Student: The target is the thiol:disulfide interchange protein DsbD N-terminal domain-containing protein from Acidobacteriaceae.

Target sequence: MVSVLLLLGCAAAGAQDLPANQAIQSSRGTPSSVTFLFPEQVSIPAGKPAPVDLHFRVADGLHINSHTPREKSLIPTNLAVVEMNALKVTGVEFPSGTDYAFAFAPSEKLSVYSGEFVLHAHLAAPAGQYLLQASLRYQACDSRSCYPPKTIPVAIDVIAK

Starting minibinder: QEEEEEENEPIFLWFDEETDSYYFYVFVDGRFELRSFPADGDDREQAERKARRKARRIRRARQ

Modelled complex:
Amino acid sequence: MVSVLLLLGCAAAGAQDLPANQAIQSSRGTPSSVTFLFPEQVSIPAGKPAPVDLHFRVADGLHINSHTPREKSLIPTNLAVVEMNALKVTGVEFPSGTDYAFAFAPSEKLSVYSGEFVLHAHLAAPAGQYLLQASLRYQACDSRSCYPPKTIPVAIDVIAK
Amino acid sequence: QEEEEEENEPIFLWFDEETDSYYFYVFVDGRFELRSFPADGDDREQAERKARRKARRIRRARQ
């Protein structure tokens, strides 16, 4: 253990990605605008594409842009999947957004998610056990302001049998 | 001193650490347009005032 005594985990602190540690620290203790409502584990039939539901909750009083905002300058909600091993993600279905308008522009409807929303990921894998890793990028706003765009991790143990 | 009184205009401002810049939206011509400027050591209150001045200039240029 080095004298730093920051408890950086292991002696391979230089081998650990600083961005990963930084992201963990940045997310720790800050209010979450969106929470992943994980199942810790899901089962799918081996060898065939199967849907898996990814549940999220947007904090009360906030909204995020849908996956398909009506204006190009708005930051869409998107899921980036990390391709690993024989687990394939053949598609991700995003729900339609709902209409939201700020009070100053009541005729201009934004396409948003609020409350709970569900993504349908289509997975395919041979029999085995896998870790689905992904990240959700979004930008949340309330009725008067917007917060910085954020990315949250999504991780699910997948059993194909 | 006396701050310029901004009208009832919301400003959607945030700081981006990667670019060391403030980003904000201007609602003009019925749509949101994204703008940015270097932070230059501005605190949030200074950045908000700068963003509001830029937004007013953009809107006036569009009239």

Every structure and every effect on binding discussed here is inferred by computation, not measured.

How does the first variant, P10L/Y25I/L34Q, compare with the starting design?

Tutor: It is inferior by the score. In the starting binder, loop residue P10 rests against target F104. Binder Y25, on the second strand, lies against target S73 and L74 and hydrogen bonds to the S73 backbone, while binder L34, on the third strand, only grazes S73. The variant has no reliably predicted placement, so its contacts are unknown. Isoleucine cannot make tyrosine's side-chain hydrogen bond, which may matter, but the three replacements cannot be judged separately.

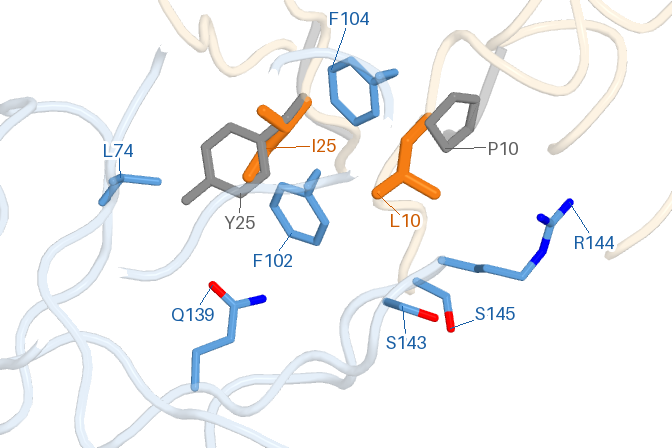
P10L and Y25I are laid onto the earlier pose near target L74, F104 and R144, with old side chains gray, new ones orange and target residues blue. Throughout, dashed lines are the polar contacts of just the one model drawn; the discussion ignores those that don't recur across predictions.

Student: Back on the starting design, what does F12E do?

Tutor: The modelled interaction gets weaker. Binder F12, on the first strand, sits against target F102, F104, R144, S145 and C146. With glutamate there, no dependable binding arrangement emerges. Target R144 might look like a partner for an acid, but the two phenylalanines and the cysteine make this patch largely nonpolar, and burying a charge against them is probably costly.

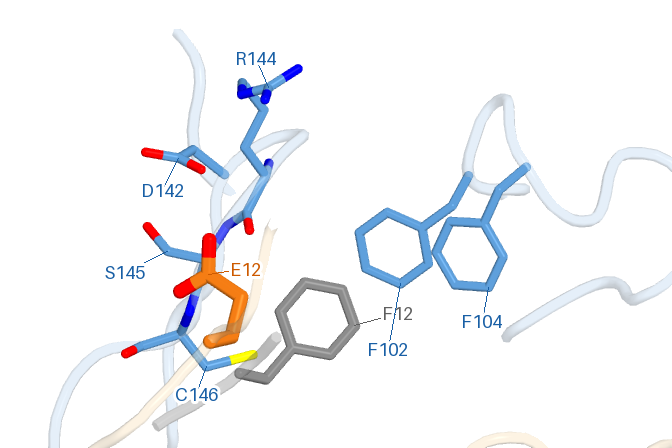
F12E is overlaid on the earlier pose beside target F102, F104, R144 and C146.

Student: What about F32A, on the binder's third strand?

Tutor: The modelled interface deteriorates. Binder F32 touches target E71, L74, F102, F104 and L110, and its backbone hydrogen bonds to E71 and S73. The alanine variant cannot be placed with any certainty. Alanine has the same backbone groups, so the likely problem is that a methyl group covers too little of the hydrophobic surface.

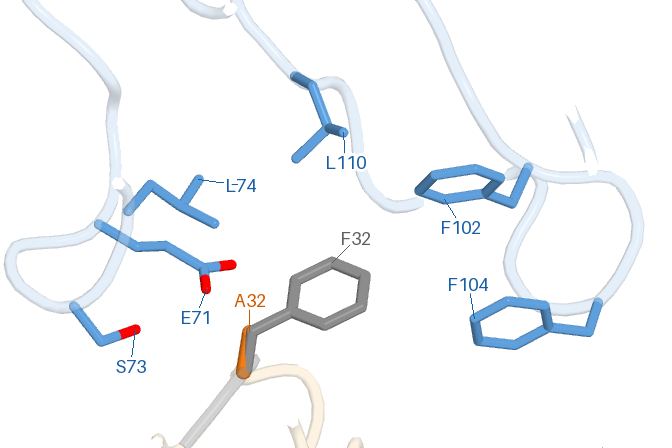
F32A is superimposed on the earlier pose among target E71, S73, L74, F102, F104 and L110.

Student: How does F12R fare?

Tutor: By the score, it is inferior to the starting design. The binder gives up the ring that met target F102 and F104, and the prediction settles on no trustworthy pose. Since both charges do poorly at position 12, the patch appears to prefer a nonpolar partner.

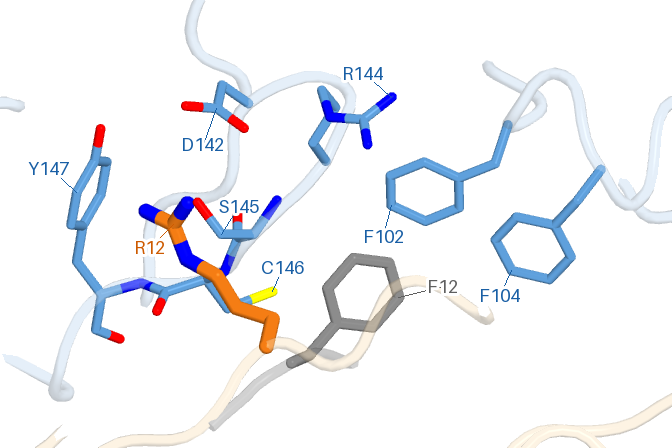
F12R is laid onto the earlier pose near target F102, F104, D142, R144 and C146.

Student: And F12P/Y25V/F32L together?

Tutor: This variant is about level by the score. However, the binder now sits in a different pose. Its P12 meets target L131 and Q133, its V25 meets F38, L131 and A155, and its L32 meets F38, L131, A155, I156 and D157. These partners replace the old ones around target L74, F102 and F104, so the result says little about how each replacement suits the original site. The starting design remains the best design so far.

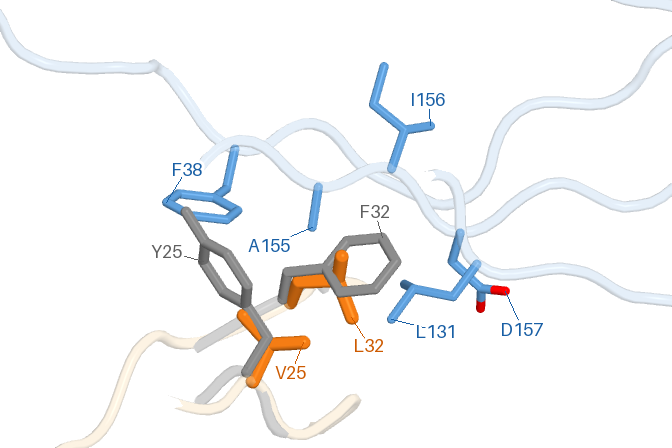
F32L and Y25V appear with the old binder laid onto the new pose, near target F38, L131, A155, I156 and D157.

Student: What happens with F27D, on the second strand?

Tutor: It weakens the modelled interaction. Binder F27 lies against F104, A105 and E108 in a target loop, whereas the aspartate variant has no clear predicted position. Aspartate removes a broad nonpolar surface and would bring a negative charge near target E108. Either could contribute.

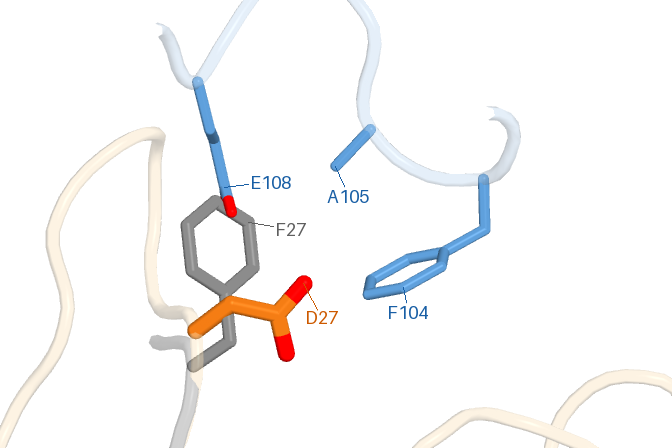
F27D is shown with target F104, A105 and E108.

Student: What is the outcome of F12L?

Tutor: The modelled interface improves greatly, and this becomes the best design so far. Binder L12 keeps the contacts with target F102, F104, S145 and C146 but lets go of R144. Its neighbours adjust too: binder F27 loses target F104, and binder F32 trades target L74 for E108. Leucine preserves the nonpolar character that glutamate and arginine lack, and its smaller, branched shape may fit more easily than a ring. The contacts alone do not explain so large a gain.

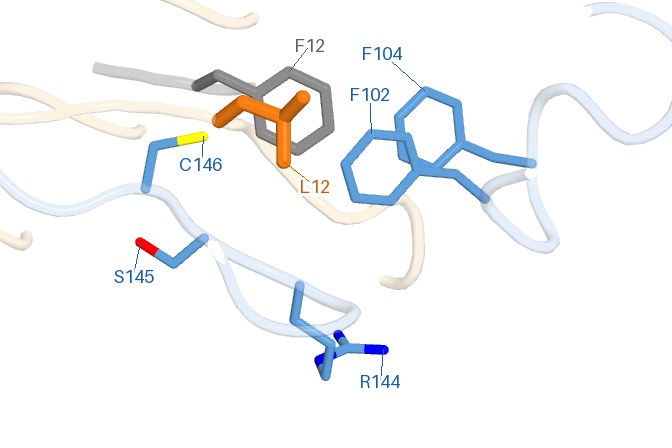
F12L is shown beside target F102, F104, R144, S145 and C146.

Student: With F12L carried forward, what does F32I do?

Tutor: The modelled interaction gets stronger, so F32I is kept as well. Binder I32 retains the backbone hydrogen bonds to target E71 and S73. It still lies against E71, regains L74, and withdraws from F102, F104, E108 and L110. Binder F27 now reaches target F102 and F104, while binder Y25 leaves S73 and hydrogen bonds to target Q139 instead.

Isoleucine is well suited to strands. A plausible reading is that it supplies hydrophobic bulk that alanine lacks, while leaving room for binder F27 to meet the target's aromatic rings.

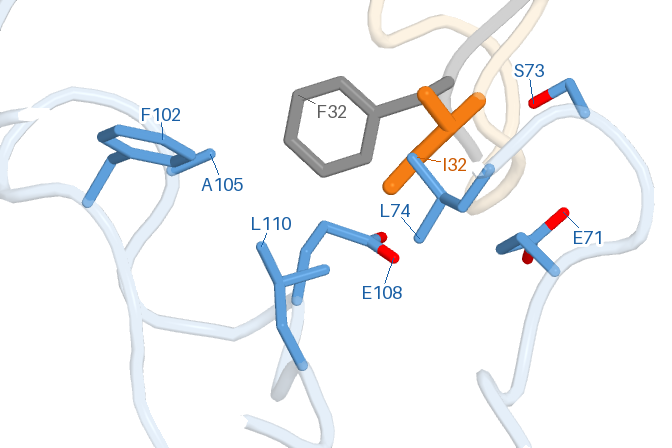
F32I is shown with target residues including E71, S73, L74 and F102.

Student: On top of those two, how does E17D/D29G/A55R turn out?

Tutor: It is superior by the score, and all three replacements join the best design so far. Binder positions 17 and 29 are in loops and 55 is in the second helix, and none holds a consistent contact with the target before or after. Elsewhere, binder E9 gains a contact with target F104, and binder P10 recovers one with R144 that was lost with F32I. The effect may be indirect, perhaps through loop shape or overall charge, but no single replacement can be given the credit.

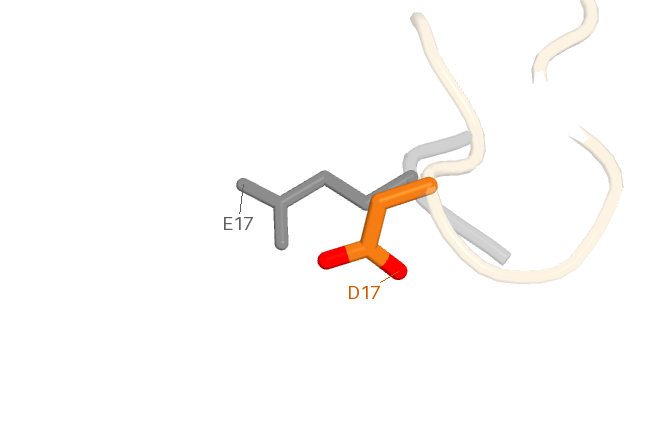
E17D is shown with no target residue near enough to be drawn.

Student: What does E9R do to that design?

Tutor: The modelled interaction becomes much weaker. Binder E9, in a loop, leans on target F104. Arginine keeps that contact and adds a hydrogen bond to the F104 backbone, and binder L12 picks up target R144. These contacts do not account for the decline. Reversing the charge may be unfavorable, and an added hydrogen bond evidently does not guarantee a better design. E9 stays.

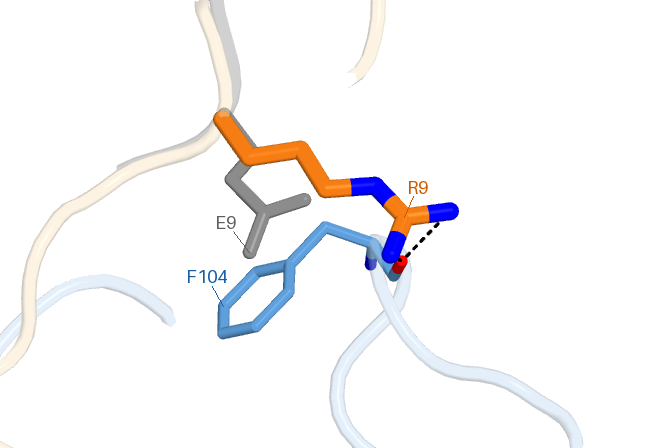
E9R is shown next to target F104.

Student: And I11V?

Tutor: The modelled interface is essentially unchanged. This binder loop residue only brushes target R144, whether it is isoleucine or valine. Trimming one carbon from so marginal a contact presumably matters little, and the replacement is not carried forward.

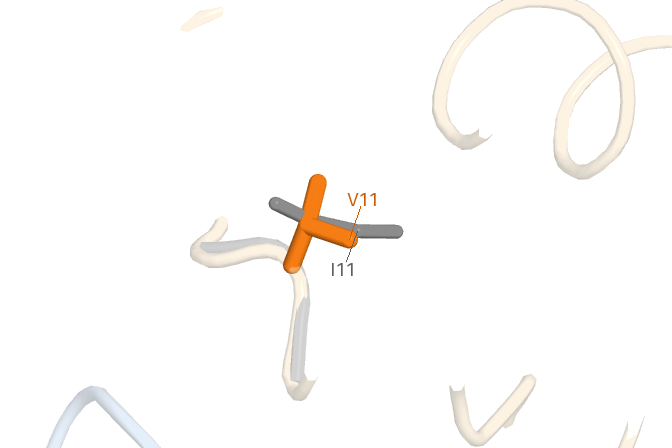
I11V is shown without target residues, as none is close enough to be drawn.

Student: How does F27S compare with the best design so far?

Tutor: It is far inferior by the score. Binder F27 spans target F102, F104, A105 and E108, but serine reaches only F104. Binder I32 also loses its backbone hydrogen bond to target E71 and its packing against E71 and L74. A new backbone hydrogen bond from binder R31 to target E108 and a contact between binder L12 and target R144 do not compensate. Together with F27D, this suggests that the large ring both covers the target loop and helps seat the binder's neighbouring strand.

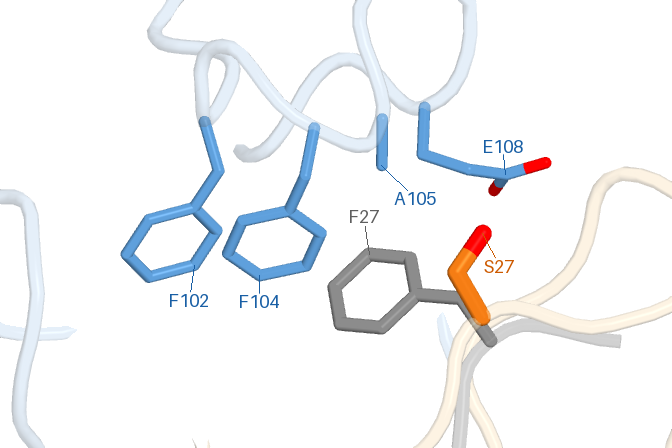
F27S is shown with target F102, F104, A105 and E108.

Student: What about Y25K?

Tutor: The modelled interface deteriorates sharply. Binder Y25 lies against target L74 and C146 and hydrogen bonds to Q139. Lysine still touches L74 and C146 but lacks the hydrogen bond. Binder I32 also loses its backbone bond to target E71, though it gains a contact with L110. A flexible, charged chain seems a poor substitute for a rigid, neutral ring in these partly nonpolar surroundings.

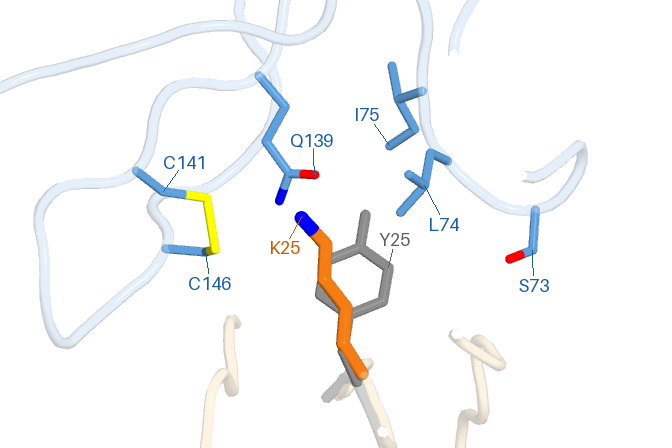
Y25K is shown among target residues including L74, Q139 and C146.

Student: What comes of R31H, on the third strand?

Tutor: The modelled interaction stays about as strong. Binder R31 forms a salt bridge with target E71, while histidine makes only glancing contact with E71 and E108. The bridge therefore seems to add little, perhaps because water competes well for both charges. The best design so far keeps R31.

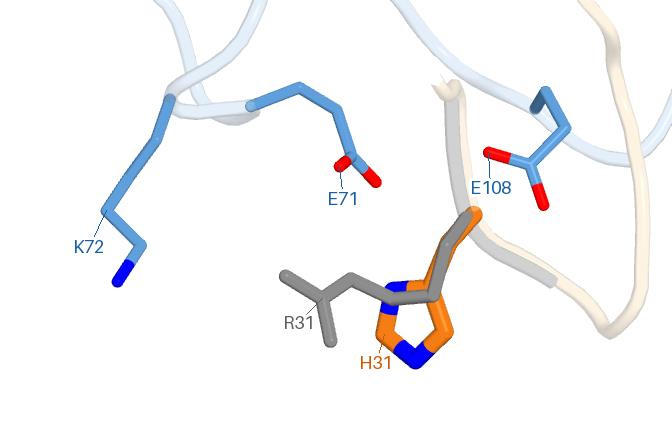
R31H is shown near target E71, K72 and E108.

Student: How does Y25R do?

Tutor: By the score, it is greatly inferior. Arginine preserves tyrosine's hydrogen bond to target Q139 and its contact with L74, but loses C146. Binder I32 again loses its backbone bond to target E71. Lysine keeps C146 and arginine keeps Q139, yet both fare badly, so neither contact is sufficient alone. The shared cause could be the missing ring, the added positive charge or the disturbed backbone bond.

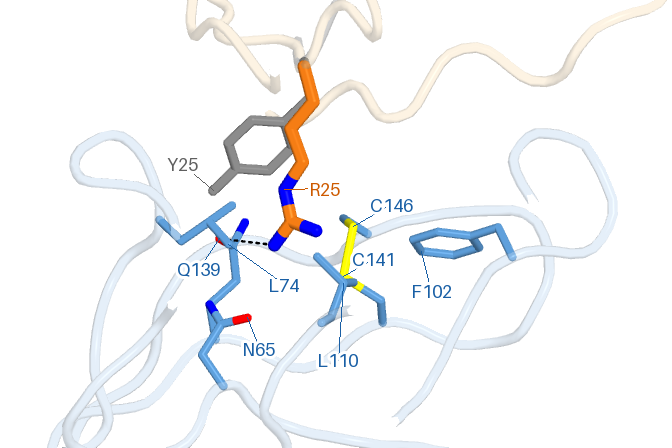
Y25R is shown with target residues including L74, F102, Q139 and C146.

Student: And E33Y?

Tutor: There is no appreciable change by the score. Binder position 33, on the third strand, just skims target S73 as either glutamate or tyrosine. The ring finds no new partner, which probably explains the result, and the replacement is not kept.

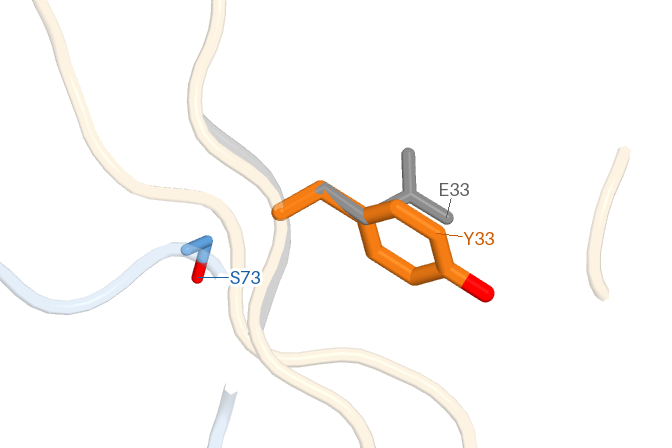
E33Y is shown beside target S73.

Student: Which design is best overall?

Tutor: The one carrying F12L/E17D/D29G/F32I/A55R. It is far superior to the starting design by the score, and its interface is predicted with confidence.

Its sequence is: QEEEEEENEPILLWFDDETDSYYFYVFVGGRIELRSFPADGDDREQAERKARRKRRRIRRARQ

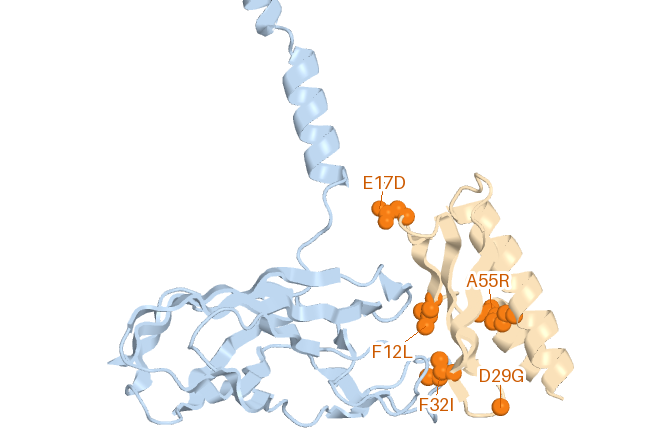
The whole final complex is shown with the target pale blue, the binder pale orange and the side chains that differ from the start as orange spheres.

Student: What does this target want from a binder?

Tutor: The predictions favor a sheet that presents well-fitted, mostly nonpolar side chains to target L74, F102, F104 and C146. At binder position 12 they prefer leucine to phenylalanine. At 32 they prefer isoleucine, with its backbone hydrogen bonded to target E71 and S73. They favor phenylalanine at 27, covering target F102, F104, A105 and E108, and tyrosine at 25, combining packing against L74 and C146 with a hydrogen bond to Q139.

Binder W14 lies against target Q139, Y147, P148 and P149, though no variant tests it. Binder E9 and P10 add contacts with target F104, while binder positions 11, 31 and 33 tolerate the replacements tried.

For the binder, the predictions argue against either charge at 12, lysine or arginine at 25, small polar residues at 27, alanine at 32 and arginine at 9. Overall, they favor a good hydrophobic fit with intact backbone hydrogen bonds over extra polar contacts at the rim.